Q: The target is casein kinase II subunit beta from Nematocida.

Target sequence: MLVSSSEEYDTTSSDMDWIDRFVDGFTDQIILRVDQSFIDDPFNLFGISDIIKGYDKAIKAFRGEDIYIPPEISVSLYYMIHQRYILTKKGLDSMHTVISSGVYGKCPRVICNGYPFLPIGLSEVPHKSNVKLFCNNCKEIYEPRNELSQVDGCAFGSTFPNLFILMYKNLFPKKKQENQKYIPRIFGFKVVN

Starting nanobody: EVQLVESGGGVVQPGGSLRLSCAASGFTLSRYTMYWYRQAAGIERELIAAILNTGYTAYVDSVKGRFTISRDNSENTMYLQMNSLRAEDTGLYYCAREEIVPRGGTLRFDDIWGQGTLVTVSS

The predicted pose of the binder on its target:
Amino acid sequence: MLVSSSEEYDTTSSDMDWIDRFVDGFTDQIILRVDQSFIDDPFNLFGISDIIKGYDKAIKAFRGEDIYIPPEISVSLYYMIHQRYILTKKGLDSMHTVISSGVYGKCPRVICNGYPFLPIGLSEVPHKSNVKLFCNNCKEIYEPRNELSQVDGCAFGSTFPNLFILMYKNLFPKKKQENQKYIPRIFGFKVVN
Amino acid sequence: EVQLVESGGGVVQPGGSLRLSCAASGFTLSRYTMYWYRQAAGIERELIAAILNTGYTAYVDSVKGRFTISRDNSENTMYLQMNSLRAEDTGLYYCAREEIVPRGGTLRFDDIWGQGTLVTVSS
């Protein structure tokens, strides 16, 4: 039965699963649909209750109970779940597909020659900053110009880029810095910091 | 103050094993994704292994199955167990923690590094 899930039938565009409605609300696939099996496993979500007020009730809604949850809480919880999901093998593979399709864009610097952006959050917790775009070639972080500017950075966190690069090195050629005669000086400069 | 100190490097024959340690101070190691990098002479350093705060581990293909990253939270120490060593594994090995730093109105994504420990695999 396509009955509204609560007495508040307002911000969502669909009567289907909350996650499907939320993810489908973006023009591009900038946020993944997290597997239900990941959400259902308490080991995957350990410690999120310390961050998200109302976690105990909200997680029941994500696990199939027909409970109204304020959108701020549902969105924050989903972003925290997404942050962890994209670090799994399956999540990384899904992100590889999205990044390869160009959804997050490419670095605008001429020297970077279209190096793909990686989404990055400056904080692991909600309500600190929006998602940013990282270029591994120039090591700079850029502001997004699209709907990503309205996405909390905690949906991605700060660890995703390095793990993704480790798994998919073929997307990130290193032509710029190899074979430099000053490798010891560049290395020493970086080590000294 | 954040510090990372690597140890356990040395000289070993091909097929041998070494265990590297990365002692962390000034932060709780298990709250961060930690990395092992290596640098051979004349080559830019490469990321070879990672362990996430969740305990998830990842490796480049060239070391997968031979190297194992782990941590001991009570000792605030990360390890790299290296087995079946090959001549191409020779290099300086660094542990690192990711960090984002301000730079002139923009942000730069970089890592905090240790001093490195030398591994030499000689045939």
């Amino acid at each position: 039965m396509l009955v509204s899930s609560s007495e508040e039938y307002d911000t969502t565009s669909s009567d289907m699963d909350w996650i499907d409605r939320f993810v489908d609300g973006f023009t591009d696939q900038i946020i993944l649909r997290v597997d239900q099996s990941f959400i259902d496993d308490p080991f995957n979500l350990f410690g999120i209750s310390d961050i998200i007020k109302g976690y105990d009730k909200a997680i029941k809604a994500f696990r199939g109970e027909d409970i109204y949850i304020p959108p701020e809480i549902s969105v924050s919880l989903y972003y925290m779940i997404h942050q962890r999901y994209i670090l799994t093998k399956k999540g990384l593979d899904s992100m590889h597909t999205v990044i390869s399709s160009g959804v997050y864009g490419k670095c605008p610097r001429v020297i970077c020659n279209g190096y793909p952006f990686l989404p990055i959050g400056l904080s692991e917790v909600p309500h600190k900053s929006n998602v940013k775009l990282f270029c591994n070639n120039c090591k700079e972080i850029y502001e997004p110009r699209n709907e990503l500017s309205q996405v909390d950075g905690c949906a991605f966190g700060s660890t995703f880029p390095n793990l993704f690069i480790l798994m998919y090195k073929n997307l990130f050629p290193k032509k710029k810095q190899e074979n430099q005669k000053y490798i010891p000086r560049i290395f020493g400069f970086k080590v000294v910091n | 103050e954040v510090q990372l100190v690597e140890s356990g490097g040395g000289v070993v024959q091909p097929g041998g094993s070494l265990r590297l340690s990365c002692a962390a101070s000034g932060f709780t190691l298990s709250r961060y994704t930690m990395y092992w990098y290596r640098q051979a002479a004349g080559i830019e350093r490469e990321l070879i292994a990672a362990i996430l705060n969740t305990g998830y581990t990842a490796y480049v293909d060239s070391v997968k199955g031979r190297f194992t990253i782990s941590r001991d939270n009570s000792e605030n120490t990360m390890y790299l167990q290296m087995n079946s060593l090959r001549a191409e594994d020779t290099g300086l090995y660094y542990c690192a923690r990711e960090e984002i730093v301000p730079r002139g109105g923009t942000l730069r994504f970089d890592d905090i590094w240790g001093q490195g420990t030398l591994v030499t695999v000689s045939s």

A: All structures and binding outcomes discussed here are computed predictions, not measurements.

Q: With each chain numbered sequentially, what does Thr33→Gln + Arg103→His do to the binder?

A: These residues sit in CDR1 and CDR3, and their contacts are unknown because the starting design has no reliable placement on the target. The candidate ranks about the same. It cannot be placed either, and the start remains the running best.

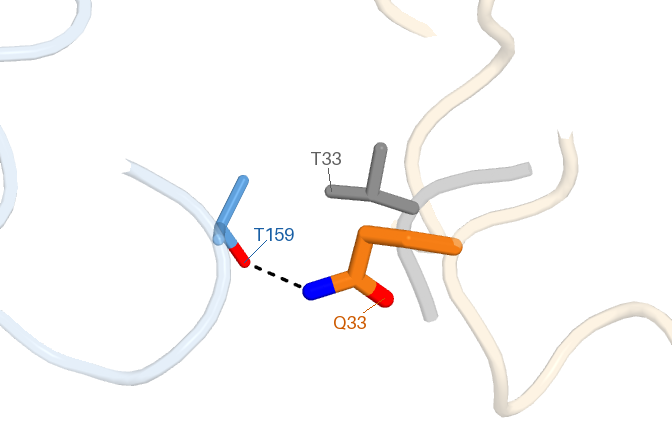
Thr33→Gln beside target Thr159, with the old side chain gray, the new one orange and the target blue. Dashes in these pictures mark polar contacts in a single prediction; only those that persist from model to model count as bonds in the text.

Q: What about Phe109→Leu + Asp111→Gln?

A: Both are in CDR3, again without known contacts. The pair ranks better and becomes the running best. Leu109 rests against target Ile120 and Phe134 and forms a backbone hydrogen bond with target Lys139, while Gln111 grazes target Asn162. A better hydrophobic fit or the removal of a negative charge could be responsible, but the two are not separated.

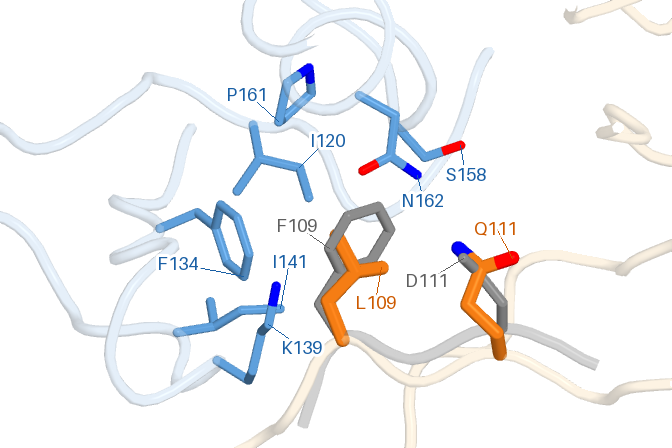
Phe109→Leu + Asp111→Gln among target Ile120, Phe134, Lys139 and Asn162.

Q: How does Leu52→Tyr + Ile100→Leu compare with that?

A: Leu52, in CDR2, touches target Leu87 and Leu163, and Ile100, in CDR3, touches target Leu122 and Ile141. The candidate ranks far worse and loses its reliable placement. These hydrophobic patches may be sensitive to side-chain size and branching, though either substitution could be the cause.

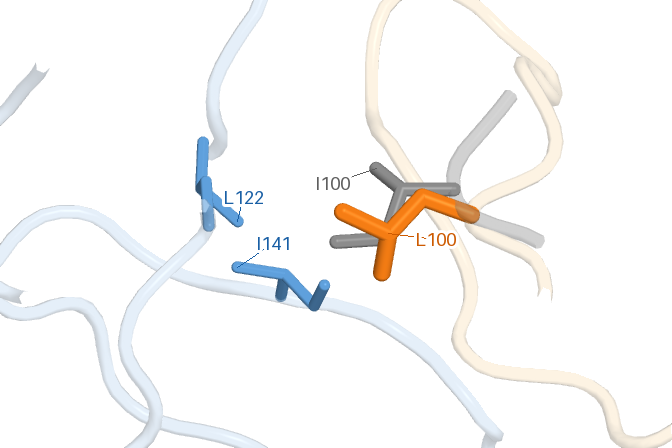
Ile100→Leu beside target Leu122 and Ile141.

Q: And Leu107→Ser?

A: Leu107, in CDR3, also lies against target Leu122 and Ile141, with a backbone hydrogen bond to the latter. The ranking is essentially unchanged, so leucine stays. Serine loses the Leu122 contact but still touches and bonds to Ile141, suggesting that the backbone matters more here than the side chain.

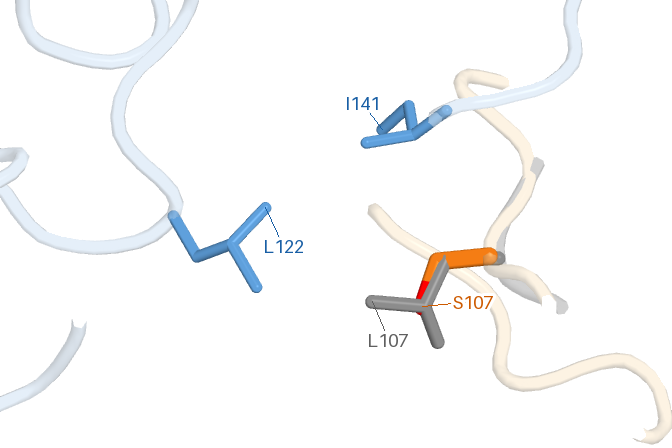
Leu107→Ser with target Leu122 and Ile141.

Q: What happens with Leu109→Tyr?

A: Leu109 covers target Ile120 and Phe134. Tyrosine ranks about level and is not kept. It preserves those contacts and the backbone bond to target Lys139. In a shifted pose, binder Thr54 meets target Ile51, and binder Glu98 hydrogen-bonds to target Ser158 but approaches the like-charged target Glu124. Gains and costs may cancel.

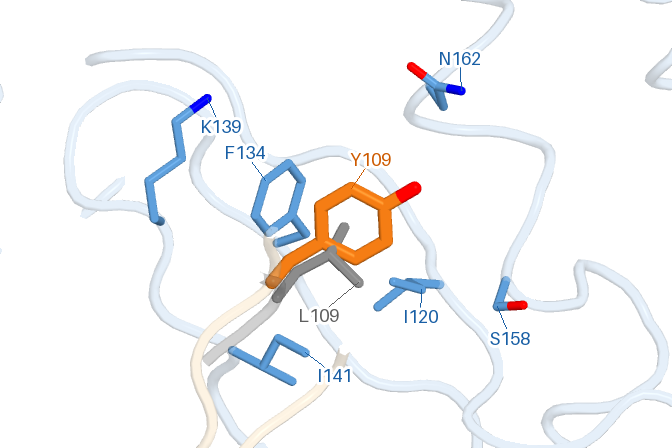
Leu109→Tyr near target Ile120, Phe134 and Lys139.

Q: And Leu109→Trp?

A: This replaces the same leucine over target Ile120 and Phe134. It is expected to make little difference, and leucine remains. Tryptophan keeps the existing contacts and reaches target Asn162, so the site appears to accept extra bulk without rewarding it.

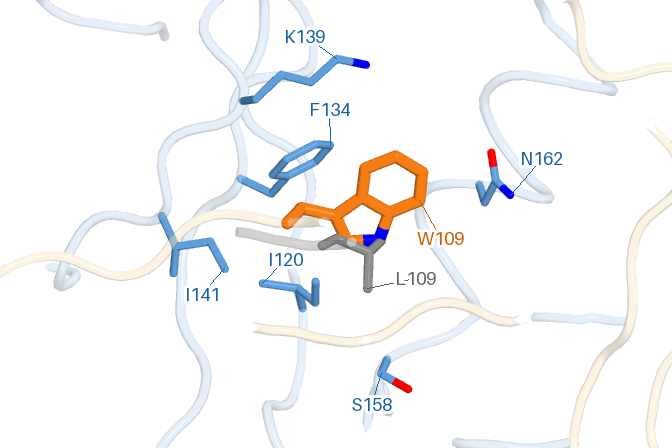
Leu109→Trp near target Ile120, Phe134 and Asn162.

Q: How does Thr33→His + Tyr56→His fare?

A: Thr33 brushes target Thr159, while Tyr56, in CDR2, leans on target Leu87 and Leu163. The pair is expected to hurt, and its placement becomes uncertain. The more polar histidine may suit those leucines poorly, but position 33 could also contribute.

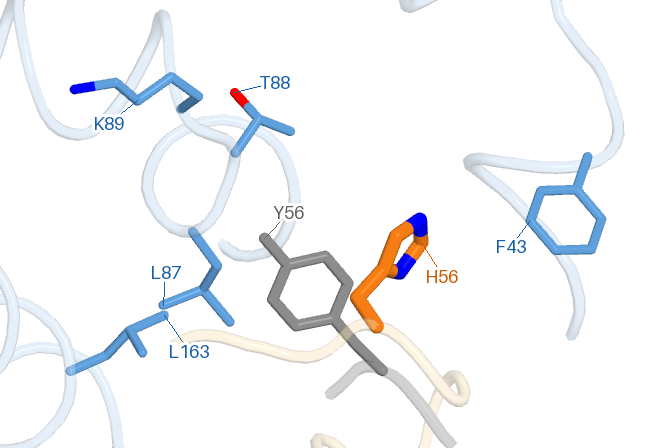
Tyr56→His beside target Leu87 and Leu163.

Q: What does Arg108→Tyr do?

A: Arg108, in CDR3, hydrogen-bonds to the backbone of target Cys138 and lies along target Lys139. The candidate ranks much the same, so arginine stays. Tyrosine touches target Lys139 and Glu140 and hydrogen-bonds to Glu140, while the pose shifts and binder Thr106 loses its bond to that glutamate. This looks like an even trade.

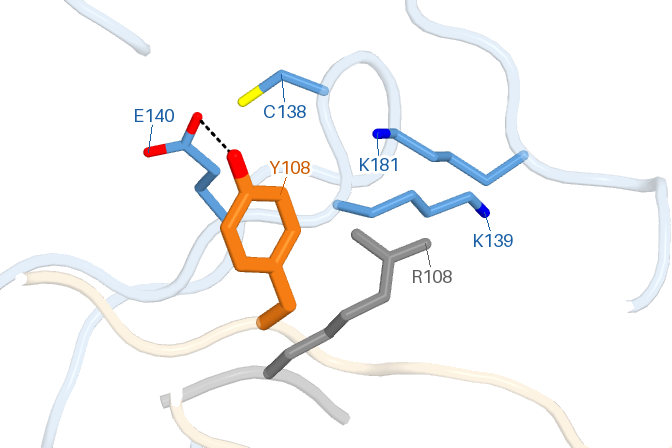
Arg108→Tyr with target Cys138, Lys139 and Glu140.

Q: And Arg108→Asp?

A: The same arginine, with its contacts to target Cys138 and Lys139, gives way to an acid. This ranks far worse, with no dependable pose. A short, negative side chain may lose those contacts and be repelled by target Glu140, a problem neutral tyrosine avoids.

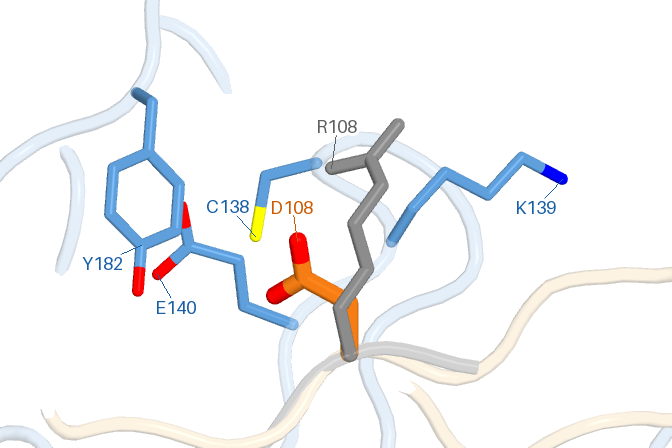
Arg108→Asp with target Cys138, Lys139 and Glu140.

Q: What about Tyr56→Phe + Glu98→Ser?

A: Tyr56 rests on target Leu87 and Leu163, and Glu98, in CDR3, only skims target Ser158 and Asn162. The pair ranks far better and becomes the running best. The pose shifts, Ser98 hydrogen-bonds to Asn162, and Phe56 hardly reaches the leucines. A small, neutral polar residue plausibly fits position 98 better than glutamate, although neither substitution is tested alone.

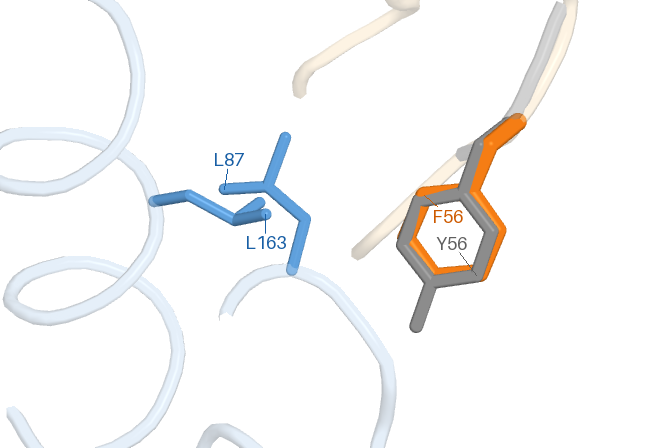
Tyr56→Phe near target Leu87 and Leu163, with the old binder laid onto the new pose.

Q: How does Thr33→Pro do on that background?

A: Thr33 now touches target Thr159 and hydrogen-bonds to it. Proline is expected to help and joins the running best. It keeps the contact without the bond. As the pose shifts, the binder's framework Glu46 loses a salt bridge to target Lys169, and binder Leu52 leaves target Leu163. These losses do not explain the gain; proline may usefully stiffen CDR1.

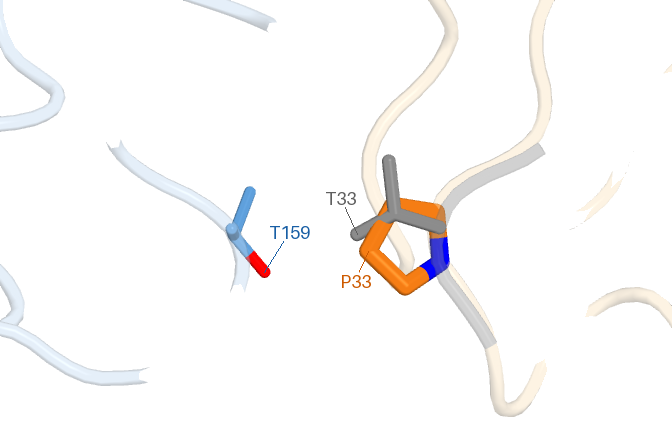
Thr33→Pro beside target Thr159.

Q: And Pro33→Ala + Gln111→Leu?

A: Pro33 sits against target Thr159, and Gln111 lightly touches target Asn162. This candidate ranks far worse. Both contacts persist, but the pose moves: binder Ser98 loses its bond to Asn162 and binder Glu46 its salt bridge to target Lys174. Those losses may outweigh a bond gained between binder Thr106 and target Glu140.

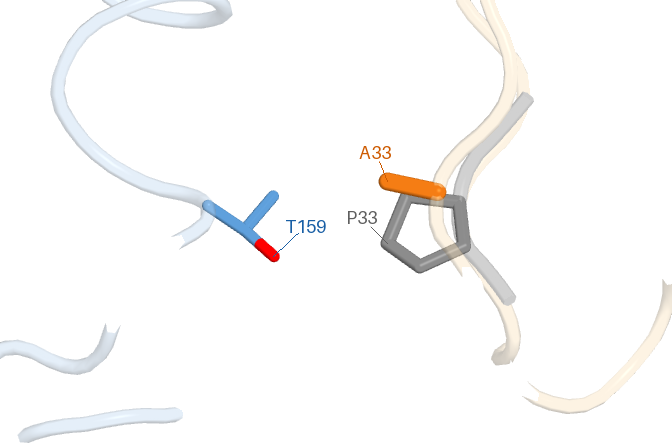
Pro33→Ala next to target Thr159.

Q: What comes of Tyr35→Thr + Leu107→Met?

A: Tyr35, in CDR1, contacts target Asn162, and Leu107 lies on target Leu122 and Ile141. The pair is expected to hurt greatly, leaving no trustworthy pose. Since position 107 tolerates serine in an earlier background, losing the tyrosine ring is the likelier cause, though that is not isolated.

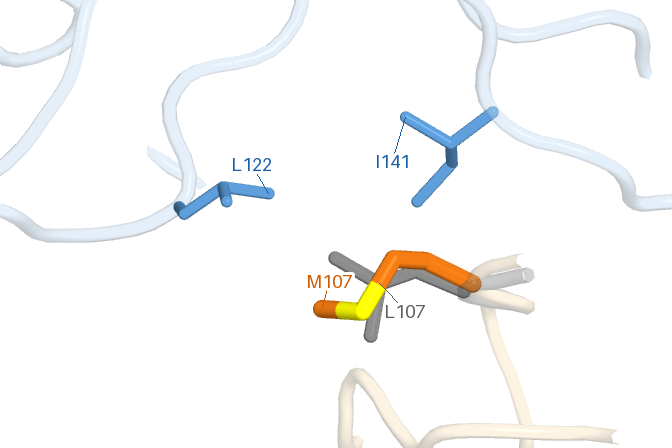
Leu107→Met beside target Leu122 and Ile141.

Q: What about Pro33→Ala alone?

A: Proline's contact is with target Thr159. Alanine ranks worse. It only brushes that threonine, although binder Glu46 regains its salt bridge to target Lys169. Proline's ring may supply both contact and rigidity. The larger drop when Gln111→Leu is included suggests that substitution adds a cost.

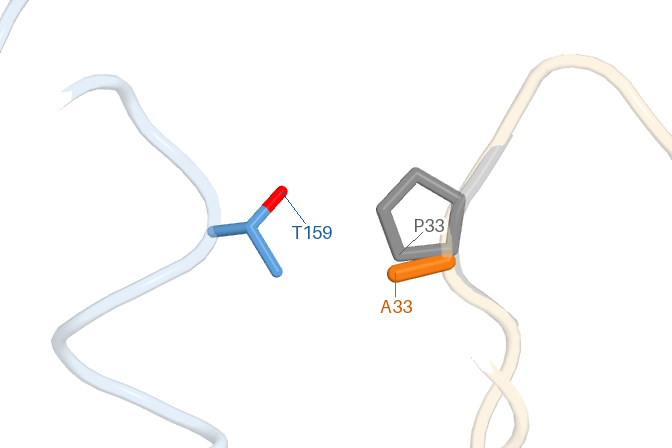
Pro33→Ala with target Thr159.

Q: How does Leu109→Gly fare?

A: Leu109 fits against target Ile120 and Phe134 and pairs its backbone with target Lys139. Glycine ranks far worse. The backbone bond survives and binder Thr106 gains a bond to target Glu140, but the hydrophobic contacts vanish. Given the tolerance for tyrosine and tryptophan, this patch seems to need a substantial side chain covering it.

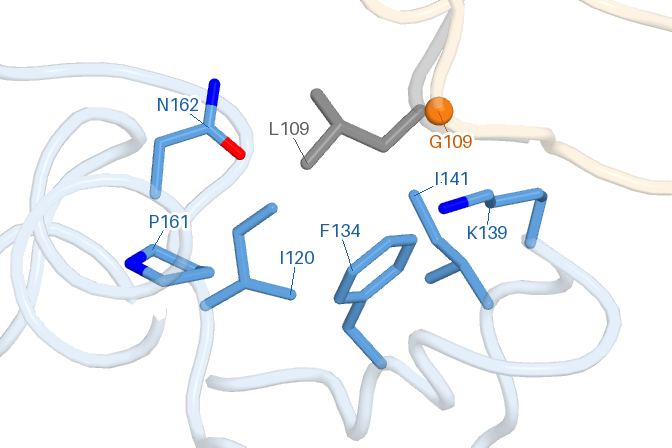
Leu109→Gly near target Ile120, Phe134 and Lys139.

Q: And Gln111→Arg?

A: Gln111 makes only glancing contact with target Asn162. Arginine is expected to hurt badly. It hydrogen-bonds to Asn162, and binder Glu46 and Thr106 gain polar contacts, but it brings a positive charge close to target Lys139. That repulsion may outweigh the added bonds.

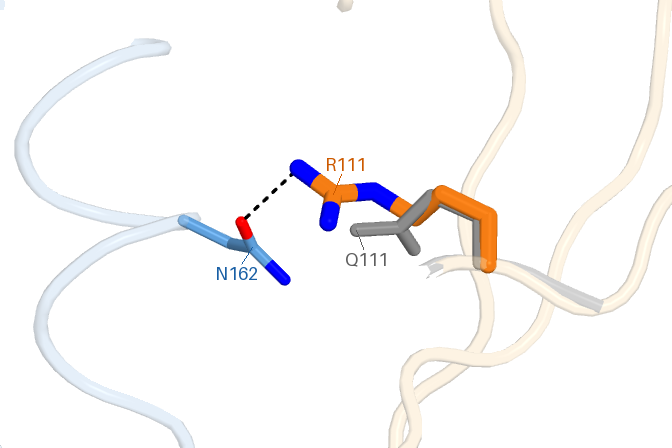
Gln111→Arg beside target Asn162.

Q: What does Ser98→Asp do?

A: Ser98 hydrogen-bonds to target Asn162. Aspartate ranks far worse, although it also bonds there and, in a shifted pose, binder Thr106 bonds to target Glu140. The contacts do not explain the drop. Negative charge may be costly here, which would fit the improvement when Glu98 is replaced.

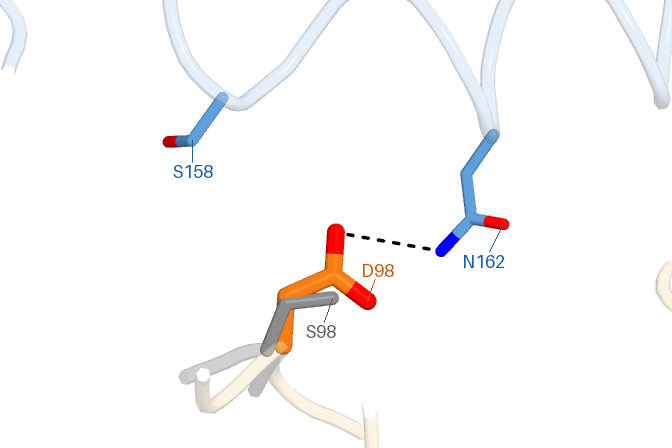
Ser98→Asp with target Ser158 and Asn162.

Q: And Ser98→Lys + Ile100→Met?

A: Ser98 bonds to target Asn162, while Ile100 nestles against target Leu122 and Ile141. The candidate ranks far worse and cannot be reliably placed. Lysine's length and charge may be unwelcome, or methionine may fit less well than branched isoleucine.

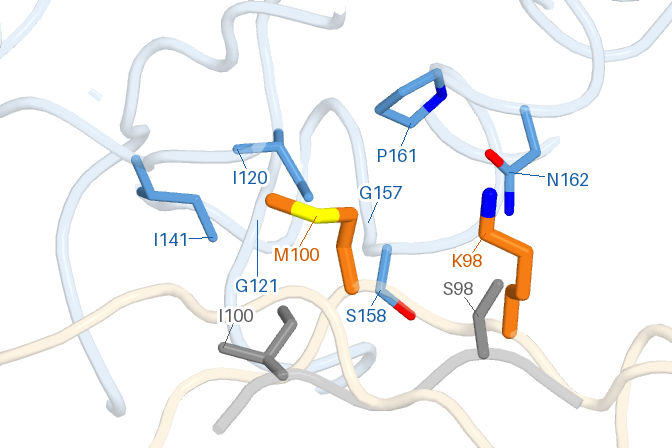
Ser98→Lys + Ile100→Met near target Ile141, Ser158 and Asn162, with the variant laid onto the earlier design's pose.

Q: Which design ranks best overall?

A: The one carrying Thr33→Pro + Tyr56→Phe + Glu98→Ser + Phe109→Leu + Asp111→Gln. It ranks far better than the start, and its interface is predicted with confidence.

Its sequence: EVQLVESGGGVVQPGGSLRLSCAASGFTLSRYPMYWYRQAAGIERELIAAILNTGFTAYVDSVKGRFTISRDNSENTMYLQMNSLRAEDTGLYYCARSEIVPRGGTLRLDQIWGQGTLVTVSS

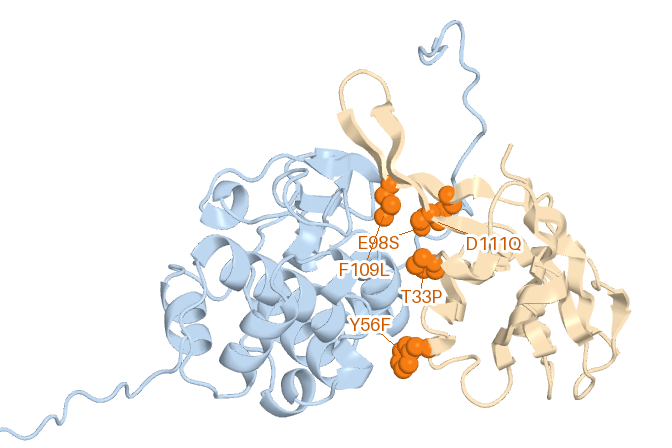
The whole final complex, with the target pale blue, the binder pale orange and the side chains that differ from the start as orange spheres.

Q: What does this target want from a binder?

A: The predictions favor a CDR3 that combines backbone pairing with hydrophobic cover. Binder positions 107 and 109 bond to the backbones of target Ile141 and Lys139. Binder Ile100 and Leu107 cover target Leu122 and Ile141, though serine is tolerated at 107. Position 109 covers target Ile120 and Phe134 about equally well with leucine, tyrosine or tryptophan, and 108 accepts arginine or tyrosine.

Around target Asn162, they favor uncharged binder residues: a small hydrogen-bonding Ser98, Gln111 and probably the ring of Tyr35. Binder Pro33 suits target Thr159, and binder Leu52 meets target Leu87. The binder's framework also takes part, with Leu47 and Val60 against target Leu166, Ile43 and Glu46 at target Lys174, and Gly42 bonded to the backbone of target Gln177, although no candidate varies these.

The predictions disfavor aspartate at binder positions 98 or 108, arginine at 111, glycine at 109 and alanine in place of Pro33. An extra hydrogen bond is not expected to make up for a misplaced charge or an uncovered hydrophobic patch.